# A minibinder against a META domain protein

The target was a META domain protein from the Terrabacteria group.

Target sequence: MGRSGKKAVATVAVVAAVSMTATACQAKPAAEIVGKQWQITAIFDDPNLPHGVPDGTQAPTITLGQTTYTFADSCGNGSGSLQWKGEAVEFGAPEQTRSLDCSDQAQTYSERFHKIVAGEFTYKQDNNGLRMREMKDTKPGEDRRGWTATTSGYTEGR

Starting binder sequence: NNWEDSGAYVYISIIMEQLEKLMHDIREFLKDGGSSDAEKQLERIEHKMKFILQMMRKLMEALAAQ

All structures here were predicted, and every verdict on binding came from calculations on those models, not from measurement.

## The binder's N-terminal loop

The first variant, S6T, left predicted affinity essentially unchanged. The binder's S6, in the loop before helix 1, only grazed target N128. Threonine kept the hydroxyl and added a methyl group, but it merely brushed N128 and T150. The starting design remained the running best.

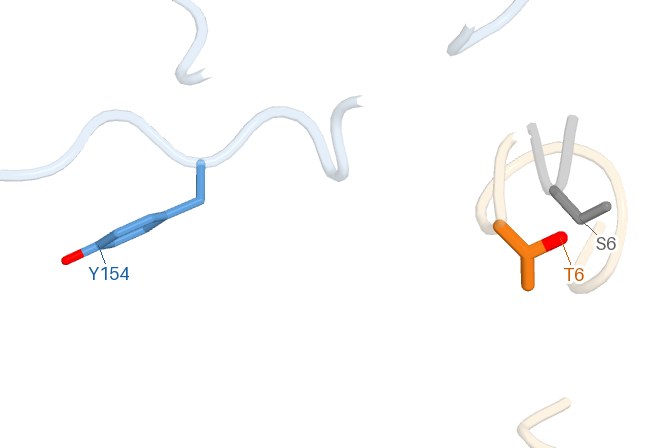
S6T is shown with target Y154, with the old side chain in gray, the new one in orange and target residues in blue. Dashes in these pictures mark polar contacts in a single prediction; the text counts only contacts that most of the models share.

## Helix 1 and its neighbors on the target

D25N, in helix 1, was predicted to boost binding. The aspartate had made no consistent contact, and the asparagine only skimmed target N48 and G141. More happened nearby: binder Q18 gained a hydrogen bond to target D143, and binder K21 settled against G141 and hydrogen-bonded to the backbone of E142. Farther along the helix, binder V10 and I14 lost contact with target T148 and F44, respectively.

With E142 and D143, this target loop is acidic, so removing a negative charge probably let the helix sit more comfortably beside it. D25N was carried forward in the new running best.

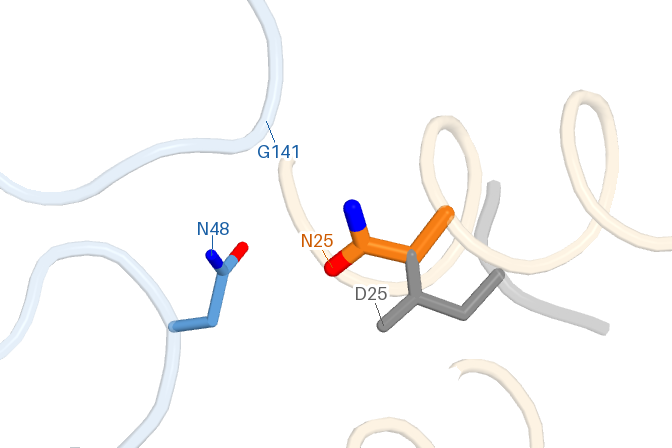
D25N is shown with target N48 and G141.

With E17W, predicted affinity fell. The glutamate in helix 1 had formed salt bridges with target R131 and R133, both on strands. Tryptophan lay against target F44 and D143 instead, and the new contacts of binder Q18 and K21 with the acidic loop disappeared. Aromatic packing apparently could not repay the loss of the charge pairing, and E17 stayed.

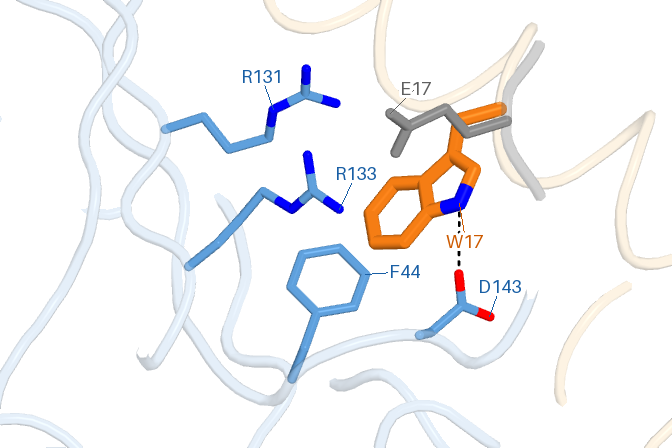
E17W is shown with target F44, R131, R133 and D143.

The charge reversal K21E was disfavored by the calculation. The binder's lysine had rested along target G141 and E142, with a hydrogen bond to the E142 backbone and a salt bridge to D143. Glutamate kept none of this and placed its own negative charge near D143. Binder Q18 and H24 also lost contacts with that loop, and binder H47 no longer lay against target P50. Repulsion from the acidic loop was the likely cause, and the swap was dropped.

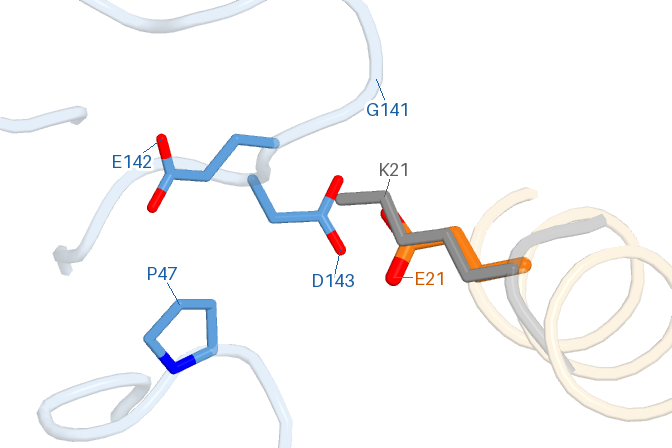
K21E is shown with target P47, G141, E142 and D143.

## Helix 2 and target D55

R57P was predicted to bind worse than the running best. The arginine in helix 2 had made a salt bridge with target D55, whereas proline made no lasting contact. Helix 1 contacts shifted as well: binder V10, I14 and Q18 found new packing partners, but I14 left target T148, and the hydrogen bonds from binder D5 to target N128 and from Q18 to D143 were lost. Proline also lacks the backbone NH that a helix needs, so this variant could not separate the missing salt bridge from strain in the helix. R57 was retained.

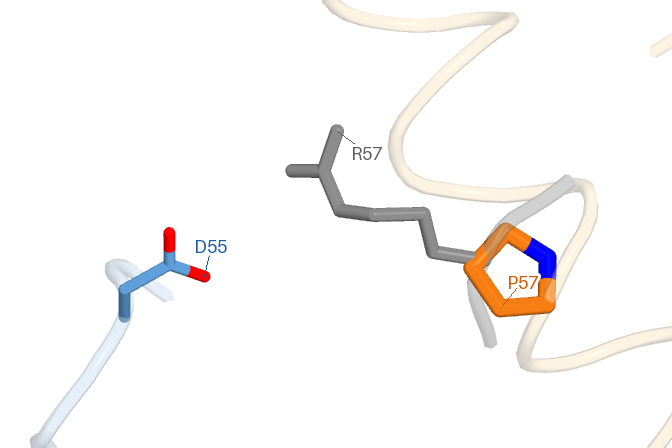
R57P is shown with target D55.

## The strand-facing stretch of helix 1

Predicted affinity decreased sharply with E17L. The binder's salt bridges to target R131 and R133 vanished, and leucine found no stable partner in their place. Binder K21 gained packing against target D143, while binder R44 and H47 lost theirs against N48 and P50. Leucine suits a helix but offers arginines no complementary charge. It may have fared worse than tryptophan because it did not reach target F44 either.

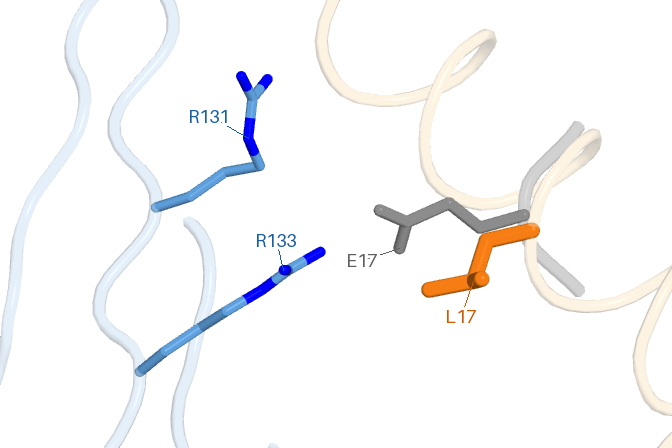
E17L is shown with target R131 and R133.

E17K was likewise predicted to diminish binding greatly. In place of the glutamate's salt bridges, the binder now held a positive charge near target R133. Binder Q18 and K21 lost contacts with the acidic loop, and a new hydrogen bond from binder K48 to the backbone of target N48 evidently did not compensate. Aromatic, aliphatic and basic replacements had all been disfavored, which pointed to the negative charge as the useful feature of E17. The glutamate stayed.

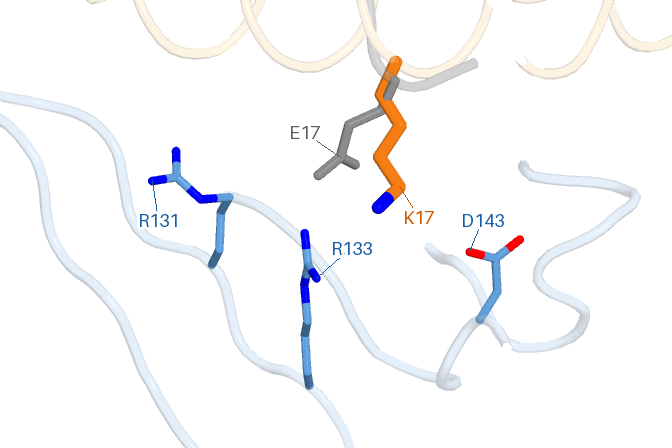
E17K is shown with target R131, R133 and D143.

Y9P made no appreciable difference to predicted binding. The binder's tyrosine had leaned on target D126, and proline gave up that contact. Binder Q18 and K21 again lost hydrogen bonds to the acidic loop, although K21 gained packing against D143, so those bonds alone did not dictate the outcome. Proline is generally easier to accommodate near the start of a helix, which may explain its tolerance here. The running best was unchanged.

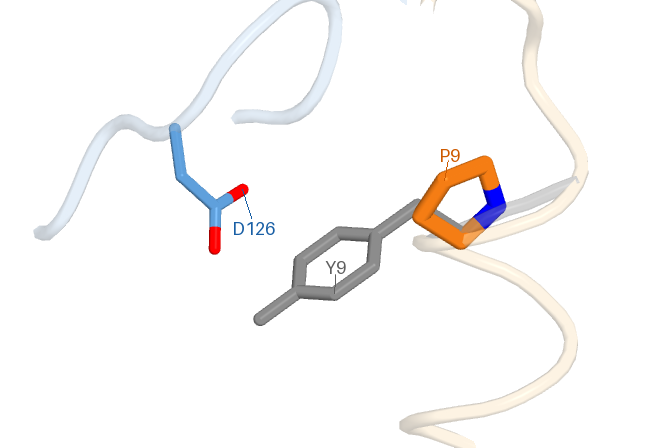
Y9P is shown with target D126.

## The middle of helix 2

Predicted affinity rose with K48R. The binder's lysine had lain against target N48 and P50 and donated a hydrogen bond to the backbone of G141. Arginine gave up that packing, kept the hydrogen bond and added a salt bridge to D143. Binder N25 also gained a hydrogen bond to the G141 backbone, and binder V10 came to rest on target G129.

Both side chains are positive, so the advantage probably lay in geometry: the broad guanidinium group can engage a backbone carbonyl and a carboxylate at once. K48R joined D25N in the running best.

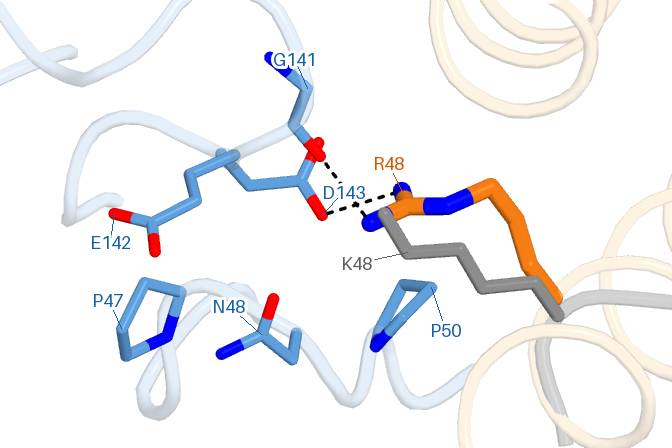
K48R is shown with target P47, N48, P50, G141, E142 and D143.

The calculation strongly disfavored F51M. The binder's phenylalanine had been nestled among target A42, F44, P50, H51 and G52. Methionine still reached F44, P50 and H51 but lost A42 and G52. Binder R44 and R48 gained hydrogen bonds to target N48 and the P47 backbone, and binder Q18 met P50, without rescuing the variant. Since methionine is also hydrophobic, the site seemed to need the breadth and rigidity of the ring. F51 was kept.

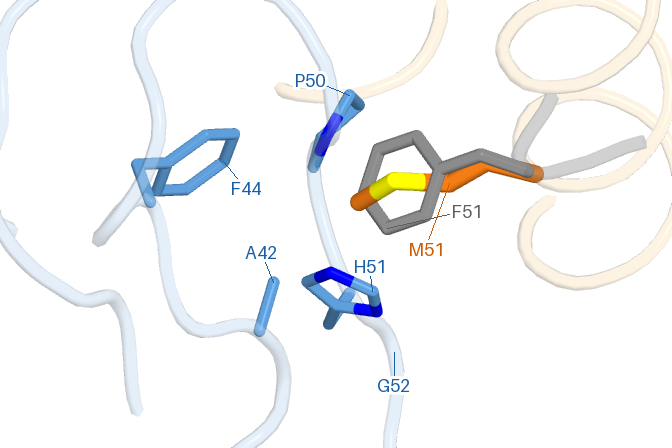
F51M is shown with target A42, F44, P50, H51 and G52.

## The N-terminal loop and the start of helix 1

S6T, now made in the design carrying N25 and R48, again had a neutral effect on predicted affinity. Serine and threonine alike made only glancing contact with target N128, as expected of a position on the fringe of the interface. The serine stayed.

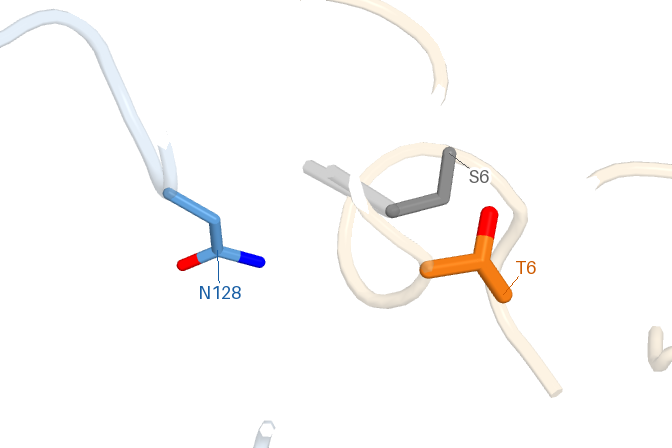
S6T is shown with target N128.

V10L was predicted to bind about as well as the running best. The binder's valine had touched target G129, and the longer leucine extended to T148, A149 and T150 as well. The contacts did not explain why this wider coverage brought no gain, and the swap was not adopted.

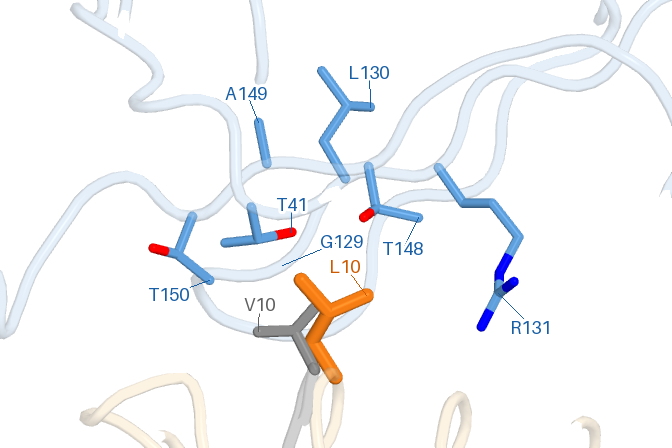
V10L is shown with target T41, G129, L130, R131, T148, A149 and T150.

Predicted affinity also held steady with V10H. Histidine kept the valine's contact with target G129, spread across T148, A149 and T150, and both touched and hydrogen-bonded to T41. This threonine-rich surface seemed to accept larger side chains, polar or nonpolar, without rewarding them. V10 remained.

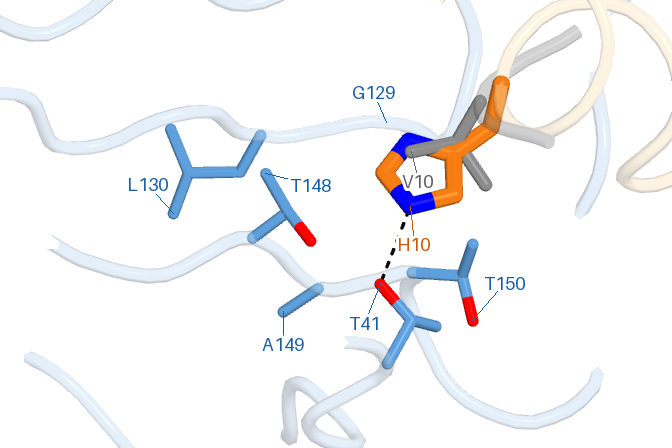
V10H is shown with target T41, G129, L130, T148, A149 and T150.

The calculation was indifferent to Y9F. Without the hydroxyl, the binder's ring no longer kept up its contact with target D126. Proline had lost the same contact at no evident cost, suggesting that it contributed little. The running best kept its tyrosine.

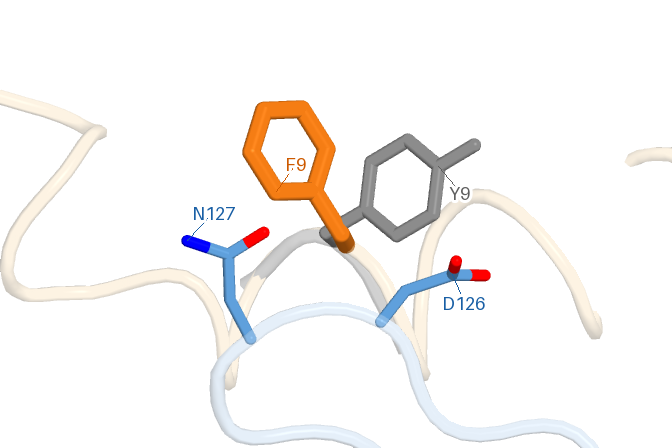
Y9F is shown with target D126 and N127.

## Helix 2 near target T41 and G52

M55L was predicted to diminish binding. The binder's methionine had only brushed target T41 and G52, and leucine brushed T41 alone. Elsewhere, binder V10 moved from target G129 to T150, Q18 lost its hydrogen bond to D143, and K21 lost its packing against G141. The slight contacts at position 55 did not explain the result, though branched leucine may have altered how the helices sat together. M55 was retained.

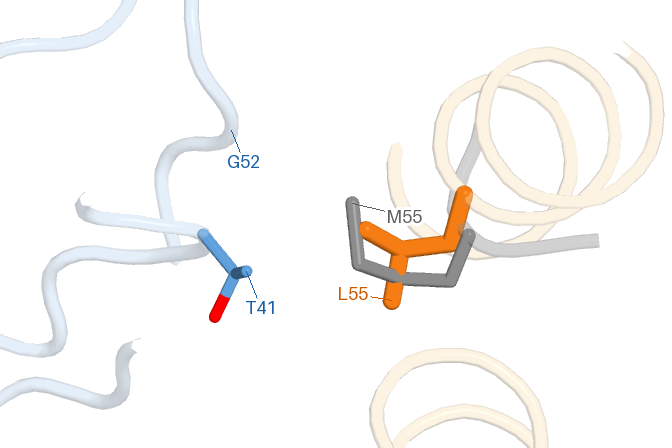
M55L is shown with target T41 and G52.

## Helix 1 beside the acidic loop

With K21L, predicted affinity stayed about level. In this running best, the binder's lysine lay along target G141, E142 and D143 and hydrogen-bonded to the E142 backbone, while the salt bridge to D143 came from binder R48. Leucine preserved the packing without the hydrogen bond, and binder V10 lost contact with target G129. At least with R48 present, position 21 apparently did not need a positive charge, although a negative one had been disfavored earlier. The swap was not carried forward.

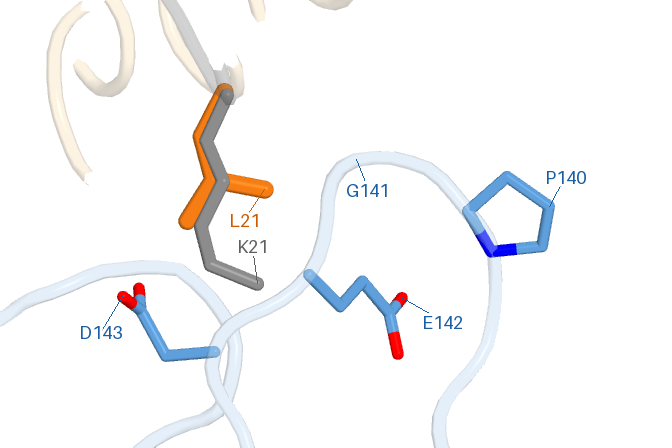
K21L is shown with target P140, G141, E142 and D143.

## The whole interface

The best design overall carried D25N and K48R. It was predicted to bind far better than the starting design, and its interface was modelled with confidence.

Final binder sequence: NNWEDSGAYVYISIIMEQLEKLMHNIREFLKDGGSSDAEKQLERIEHRMKFILQMMRKLMEALAAQ

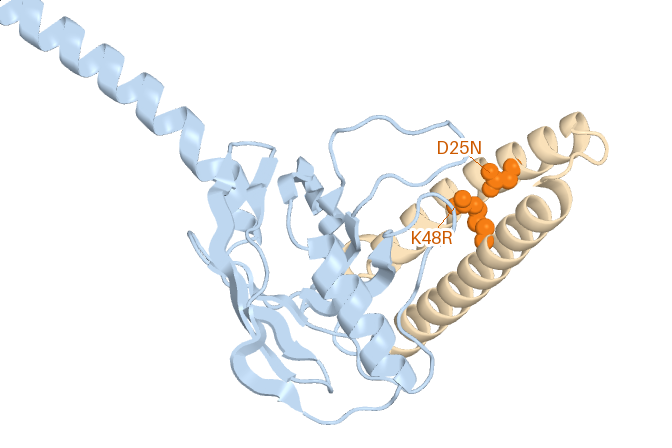
The whole final complex is shown with the target in pale blue, the binder in pale orange and the side chains that differ from the start as orange spheres.

## What the target wants from a binder

The predictions favored an acidic side chain at binder position 17, facing target R131 and R133, and an aromatic ring at position 51, filling the site formed by target A42, F44 and P50 to G52. Replacing either residue caused the largest predicted losses. Along the target's G141 to D143 loop, they favored arginine at binder position 48, neutral asparagine over aspartate at 25, and a side chain at 21 that could lie along the loop, whether lysine or leucine.

On helix 2, the calculations preferred methionine to leucine at 55, and arginine, paired with target D55, to proline at 57. Binder positions 6, 9 and 10 tolerated every swap tried and gained from none. The things to avoid, by these predictions, were negative charge beside the acidic loop, a neutral or positive residue opposite the arginine pair, a flexible chain in place of the F51 ring, and proline within helix 2.